# Substitutions in a nanobody directed at a GLPGLI family protein

The starting design is a 125-residue nanobody that meets its target, a GLPGLI family protein from Bacteroidales, with all three CDR loops and a little framework. The structures are predictions, and every outcome is inferred from them without any measurement.

Target, possibly one domain of the protein: MQRDTVRRMATETDSMILRIGASASQFFSRHTFYYDSLWNDPDGRATAEALTLETFRTRDHSKEPRVGTTYDYLYKNYPAGRVTTTNEQFHVACRYDEATPSISWVMADSIRTILGHPCRMATADFRGRHWTAWFATDIPVSDGPWKLGGLPGLILEAYDRGDDYRYTAVRIVESGLDPVTFYCFDGKPFFDTDRRTFLRSQRAFLSGQGNVYDIELIRAIVQSGRRKTYMQREAHRLLFDPLERDY

Starting binder: EVQLQASGGGFVQPGGSLRLSCAASGYTISYFDMGWFRQAPGKEREFVSAIDNGVGGYTYYADSVKGRFTISRDNSKNTVYLQMNSLRAEDTATYYCAPAMGRRYLRDVENYDYWGQGTQVTVSS

Residues are numbered sequentially along each chain, with no antibody numbering scheme.

The binder's Val2, Tyr27, Phe32, Pro99 and Tyr114 gather around Leu217 on a target helix. CDR2 lies along the target loop carrying Asp186 and Lys188, while Arg103 and Arg104 of CDR3 reach the target's Asp36, Glu64 and Glu88. Each design is built on and compared with the reference, the best design up to that point.

## Design 1: Arg103 to Val, Arg104 to Thr, Leu106 to Tyr, Asp113 to Asn

With these four CDR3 substitutions, the modelled interface deteriorates sharply, and the binder cannot be placed reliably. In the reference, Arg103 forms salt bridges with the target's Asp36 and Glu88, and Arg104 pairs with its Glu64 while lying against its Trp39. Short, uncharged side chains cannot make these bridges. That is a plausible cause, although the other two substitutions may contribute.

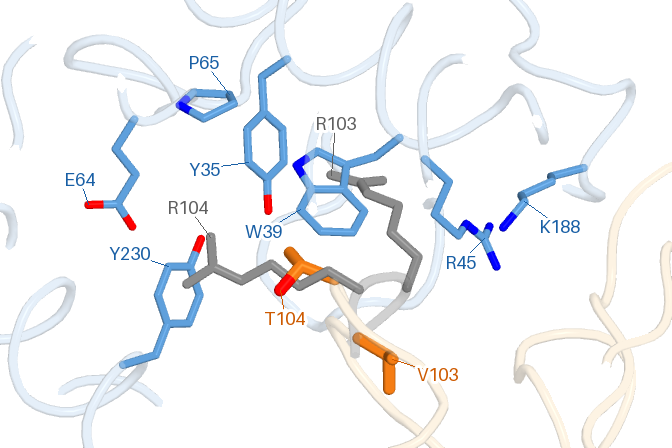
Arg103 to Val and Arg104 to Thr, overlaid on the reference pose near target Trp39, Arg45 and Glu64, with old side chains gray, new ones orange and target residues blue. Dashes in these pictures mark polar contacts in a single prediction; the description keeps to bonds found in a majority of the models.

## Design 2: Tyr112 to Asn

This single CDR3 substitution makes the modelled interface deteriorate severely, leaving no dependable pose. Tyr112 has no consistent contact with the target, so lost contacts do not explain the result. Its ring may support the shape of CDR3 from within the binder.

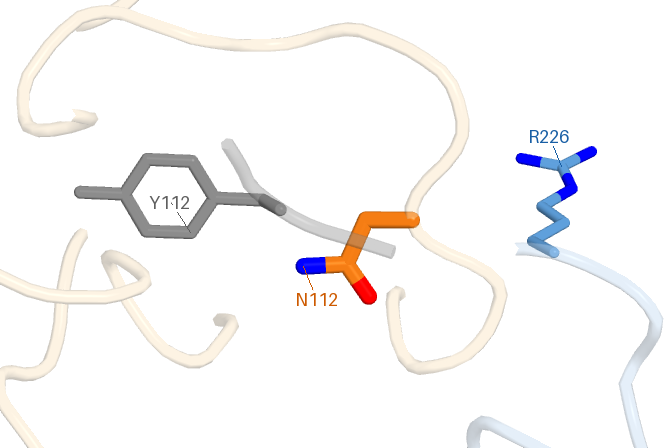
Tyr112 to Asn, overlaid on the reference pose, with target Arg226.

## Design 3: Met101 to Phe

The modelled interface improves when Phe replaces Met101 in CDR3. The methionine touches the target's Ile221 and makes a backbone hydrogen bond to its His91. The phenyl ring instead nestles among target Phe90, Leu217, Ile218 and Ile221, so a broad, rigid side chain probably fills this hydrophobic site better.

The gain comes even though Arg103 loses both salt bridges and Arg104 trades target Glu64 for Glu88. This design becomes the reference.

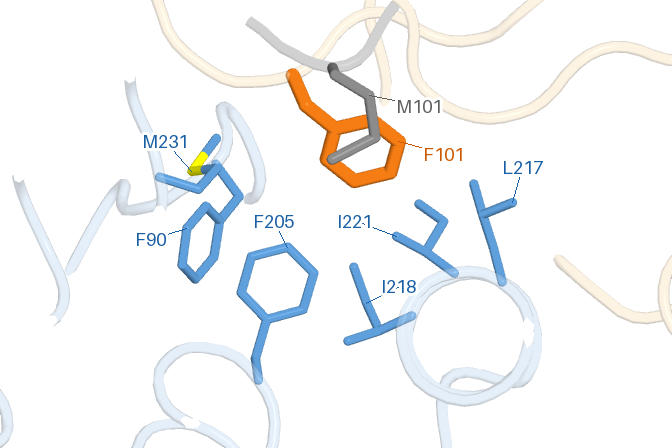
Met101 to Phe among target Phe90, Leu217, Ile218 and Ile221.

## Design 4: Asp52 to Glu

Lengthening this CDR2 acid leaves the modelled interface essentially unchanged. Glu52 reaches the target's Arg45 to form a salt bridge, but, like the aspartate, sits near the negatively charged target Asp186. The binder's Tyr60 and Tyr105 also lose contact with target Arg45 and Trp39, respectively. Gains and losses may cancel, and Asp52 stays.

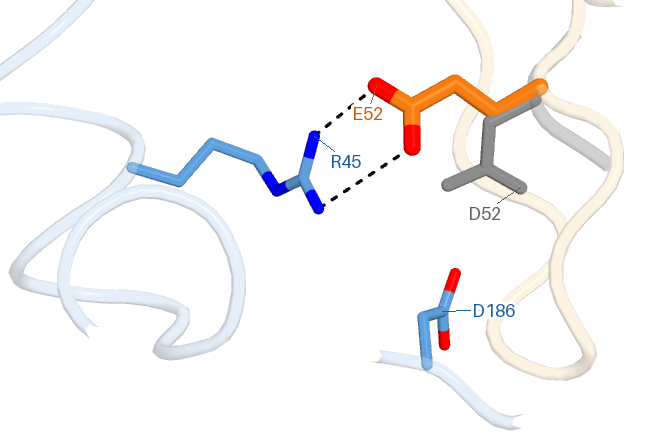
Asp52 to Glu with target Arg45 and Asp186.

## Design 5: Asp33 to Asn, Tyr58 to Phe, Tyr105 to Phe, Tyr114 to Phe

Removing one charge and three hydroxyl groups makes the modelled interface deteriorate. Position 33 in CDR1 only grazes the target's Lys188 before and after, and Phe58 in CDR2 adds a contact with its Pro42.

In CDR3, Tyr105 spans target Trp39, Glu49, Thr52 and Phe56, whereas Phe105 reaches only Leu53 and Phe56. Position 114 loses target Ile221. Thinner packing may explain the decline, but no single substitution can be blamed, and none is kept.

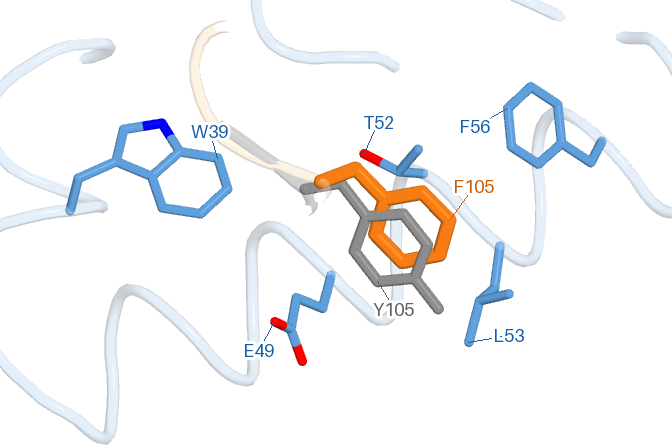
Tyr105 to Phe with target Trp39, Glu49, Thr52, Leu53 and Phe56.

## Design 6: Phe32 to Trp, Gly56 to Lys, Tyr105 to Phe, Asp113 to Pro

Here the modelled interface improves, and the binder shifts its pose. Trp32 in CDR1 keeps the target's Val92 and Leu217 and exchanges Ile215 for Ile218. Lys56 in CDR2 makes a backbone hydrogen bond to target Asp186, which the glycine only brushed. Pro113 gives up a salt bridge to target Lys228, keeps Ile221, and gains Tyr230 and a backbone hydrogen bond to Arg226.

Phe105 now lies across target Trp39, Glu49, Thr52 and Leu53. The same substitution makes fewer contacts in design 5, so its fit seems to depend on the rest of the binder. Credit cannot be divided, and all four substitutions enter the reference.

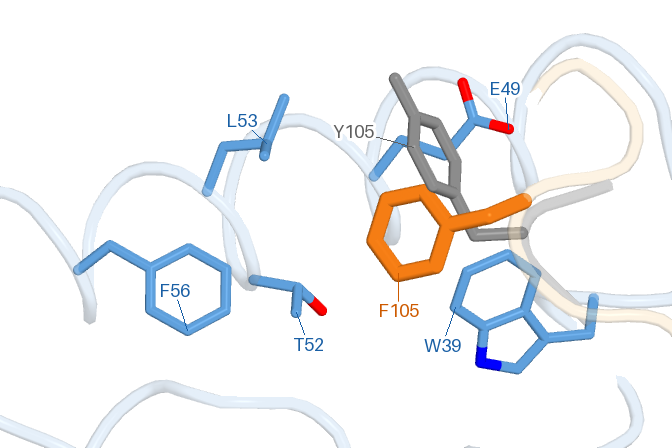
Tyr105 to Phe beside target Trp39, Glu49, Thr52, Leu53 and Phe56.

## Design 7: Gly54 to His

With His at this CDR2 position, the modelled interface deteriorates drastically and the binder's placement becomes uncertain. Gly54 only skims the target's Asp186 and Lys188. There may be no room for a side chain, or the loop may need a backbone conformation that glycine adopts most easily.

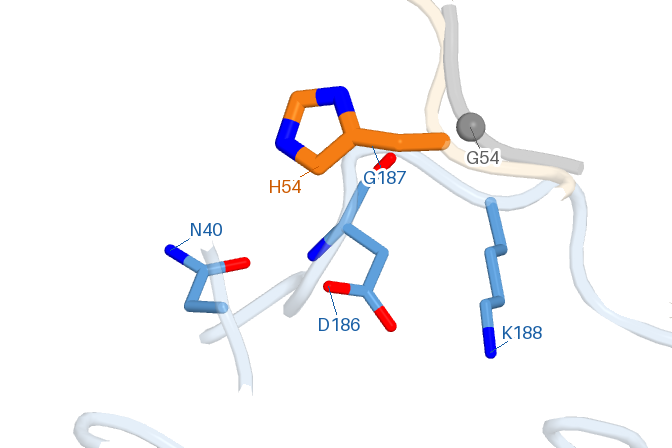
Gly54 to His near target Asp186, Gly187 and Lys188.

## Design 8: Asn53 to Gly, Gly57 to Asp, Phe101 to Tyr, Arg104 to Asn

The modelled interface deteriorates steeply under these four substitutions, and no trustworthy pose remains. Gly53 lacks the side chain with which Asn53 meets the target's Lys188, and Asn104 cannot reproduce the salt bridge to its Glu64. Tyr101 adds a hydroxyl to a ring that sits among target His91, Ile221 and Tyr230. Gly57 has no regular contact but could shape CDR2. Any of these changes might be responsible.

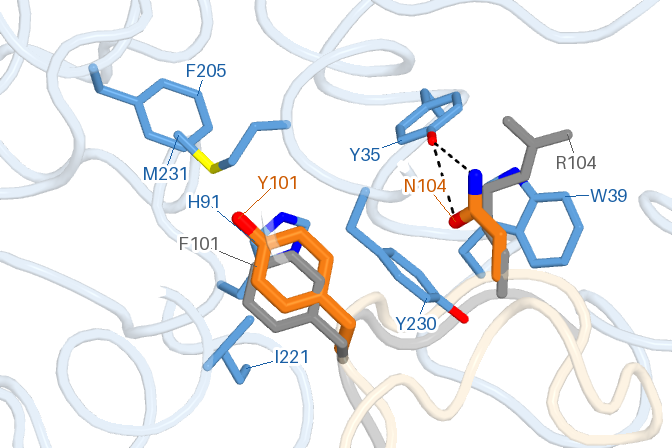
Phe101 to Tyr and Arg104 to Asn, with target Tyr35, Trp39, His91, Ile221 and Tyr230.

## Design 9: Asp33 to Val

Valine at this CDR1 position improves the modelled interface. In the current reference, Asp33 forms a salt bridge with the target's Lys188, while Val33 makes no lasting target contact. The binder's Asp52 takes over Lys188, Lys56 settles against target Asp186, and Arg103 regains its bridge to target Asp36.

The benefit therefore looks indirect, perhaps because two binder acids no longer compete for one lysine. Asn33 also removes the charge in design 5, but its effect there is mixed with three other changes. Val33 joins the reference.

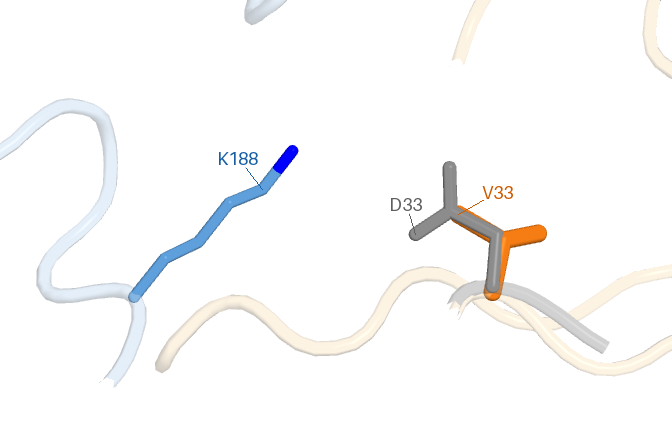
Asp33 to Val with target Lys188.

## Design 10: Pro99 to Met

A large deterioration of the modelled interface follows this substitution at the base of CDR3, and the binder has no well-defined position. Pro99 rests against the target's Leu217. Methionine is also hydrophobic, so the proline's compact shape or its restraint on the backbone is probably what matters.

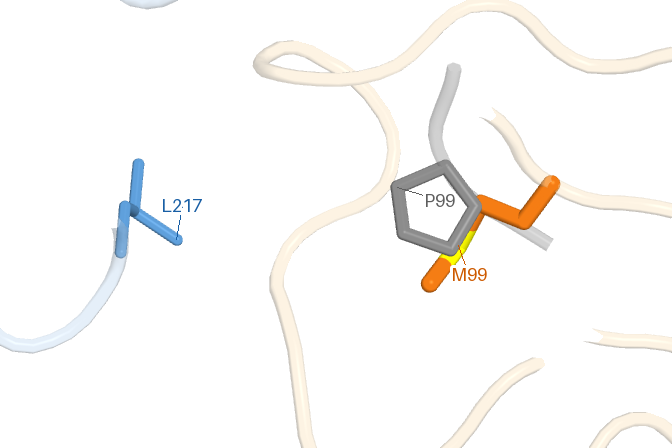
Pro99 to Met beside target Leu217.

## Design 11: Val55 to Trp, Tyr58 to Phe, Phe105 to Met, Pro113 to Asp

Together these make the modelled interface deteriorate greatly. Trp55 merely repeats the valine's contacts with the target's Asp186 and Gly187, and Phe58 adds its Arg45. Met105 loses target Trp39 and Glu49 while picking up Phe56. Elsewhere, Phe101 leaves target Ile221, and Arg103 and Leu106 lose their contacts with target Arg45.

Three new salt bridges appear, from the binder's Asp113, Asp52 and Lys56 to the target's Arg227, Arg45 and Asp186, respectively. They apparently cannot offset the looser fit of CDR3, though the four substitutions cannot be judged separately. The reference stands.

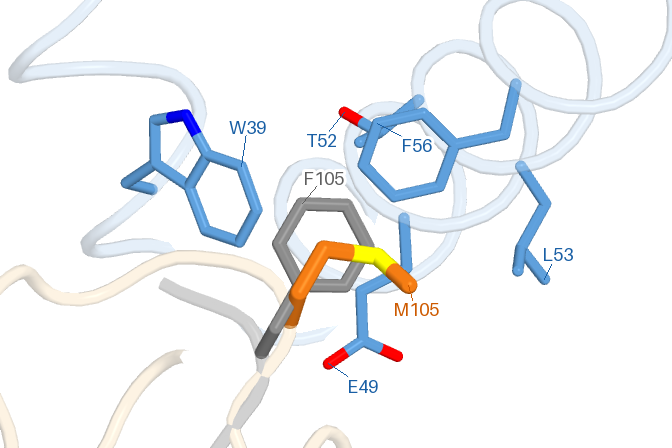
Phe105 to Met with target Trp39, Glu49, Thr52, Leu53 and Phe56.

## Design 12: Pro99 to Met, Phe101 to Leu, Leu106 to Val, Asn111 to Asp

This CDR3 combination makes the modelled interface deteriorate heavily, with no credible pose. Met99 does as much alone in design 10, so little can be learned about the others. Leu101 removes the ring that meets the target's His91, Ile218, Ile221, Arg227 and Tyr230. Val106 shortens a side chain touching target Arg45, and Asn111 has no stable contact to lose.

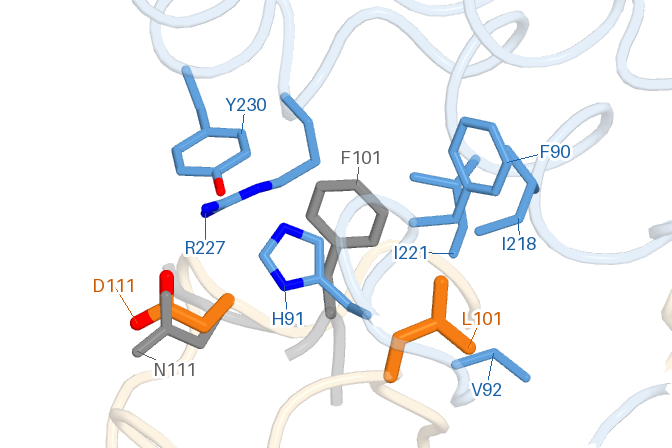
Phe101 to Leu and Asn111 to Asp, overlaid on the reference pose, with target His91, Ile218, Ile221, Arg227 and Tyr230.

## Design 13: Tyr27 to Glu, Asn53 to Pro, Phe105 to His, Tyr114 to Arg

Under these substitutions the modelled interface deteriorates sharply, and the arrangement of the complex is unresolved. Glu27 and Arg114 put charges where aromatic rings touch the target's nonpolar Leu217 and Ala220. His105 brings a smaller, more polar ring to the target's Trp39 and Leu53, and Pro53 constrains CDR2 beside its Lys188. Each is a plausible liability, but none is tested alone.

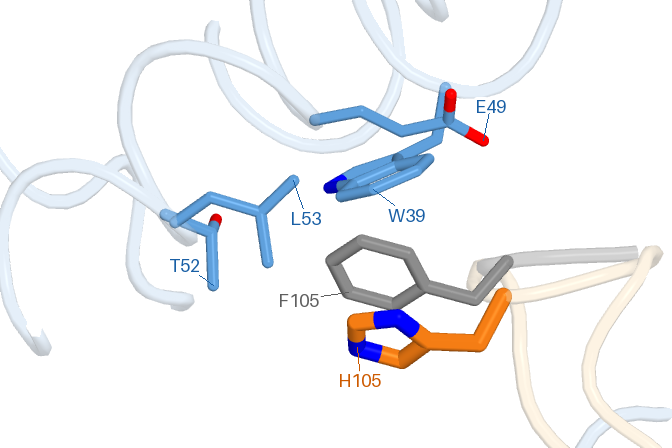
Phe105 to His, overlaid on the reference pose, with target Trp39, Glu49, Thr52 and Leu53.

## Design 14: Gly54 to Arg

Arginine at this CDR2 position causes the modelled interface to deteriorate severely, and no reliable pose emerges. Its charge could in principle complement the target's Asp186, which Gly54 skims, but target Lys188 is close too. Since His fares similarly, limited space or a backbone preference for glycine is a likelier explanation than charge.

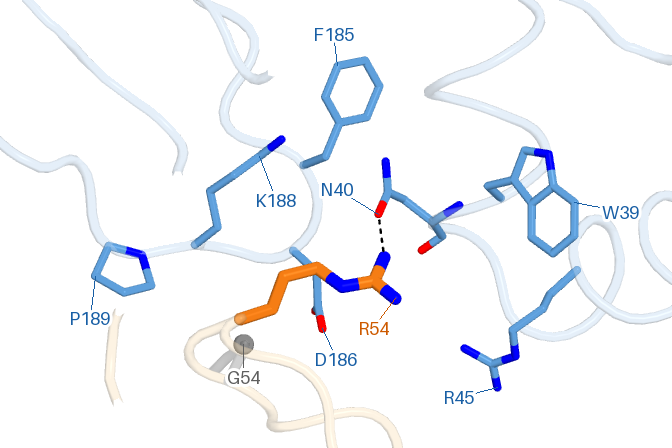
Gly54 to Arg near target Arg45, Asp186 and Lys188.

## Design 15: Tyr114 to Leu

The modelled interface holds about steady with Leu at the end of CDR3. Tyr114 touches the target's Ala220, and Leu114 touches both Ala220 and Ile221. The binder's Trp32 gains target His91, while its Val2 loses target Leu217. Nonpolar contact seems sufficient here without an aromatic ring, but with no clear gain the reference keeps Tyr114.

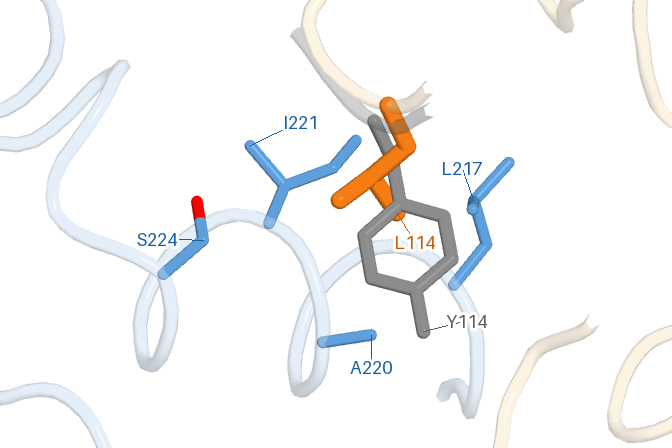
Tyr114 to Leu with target Leu217, Ala220, Ile221 and Ser224.

## The resulting binder

Design 9 is the best overall. It carries Phe32 to Trp, Asp33 to Val, Gly56 to Lys, Met101 to Phe, Tyr105 to Phe and Asp113 to Pro. Its modelled interface improves greatly on the starting one, although the prediction is only moderately confident.

Final binder: EVQLQASGGGFVQPGGSLRLSCAASGYTISYWVMGWFRQAPGKEREFVSAIDNGVKGYTYYADSVKGRFTISRDNSKNTVYLQMNSLRAEDTATYYCAPAFGRRFLRDVENYPYWGQGTQVTVSS

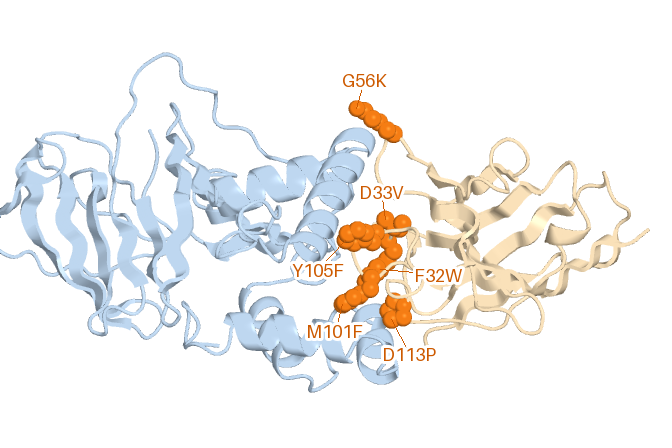
The whole final complex, with the target pale blue, the binder pale orange and side chains that differ from the start as orange spheres.

## What this target wants from a binder

The predictions favor nonpolar side chains around the target's Leu217, Ile218, Ala220 and Ile221. The binder's Phe101 has the clearest support, and Tyr27, Trp32, Pro99 and Pro113 complete the patch. Position 114 accepts either Tyr or Leu.

At the target's Trp39 and its neighbours, the favored design places Phe105 and two arginines, with Arg103 bridging to target Asp36 and Glu88. These positions are changed only in combinations, so their individual importance is less certain.

Along the target's Asp186 to Lys188 loop, the models favor backbone hydrogen bonds from binder positions 55 and 56, an acid at 52, and Val over Asp at 33.

The predictions argue against a bulky residue in place of the binder's Gly54, Met in place of Pro99, and Asn in place of Tyr112. These positions make few contacts or none, yet may preserve the shape of the loops. Extra salt bridges are not enough to improve the modelled interface in the designs where packing is also lost.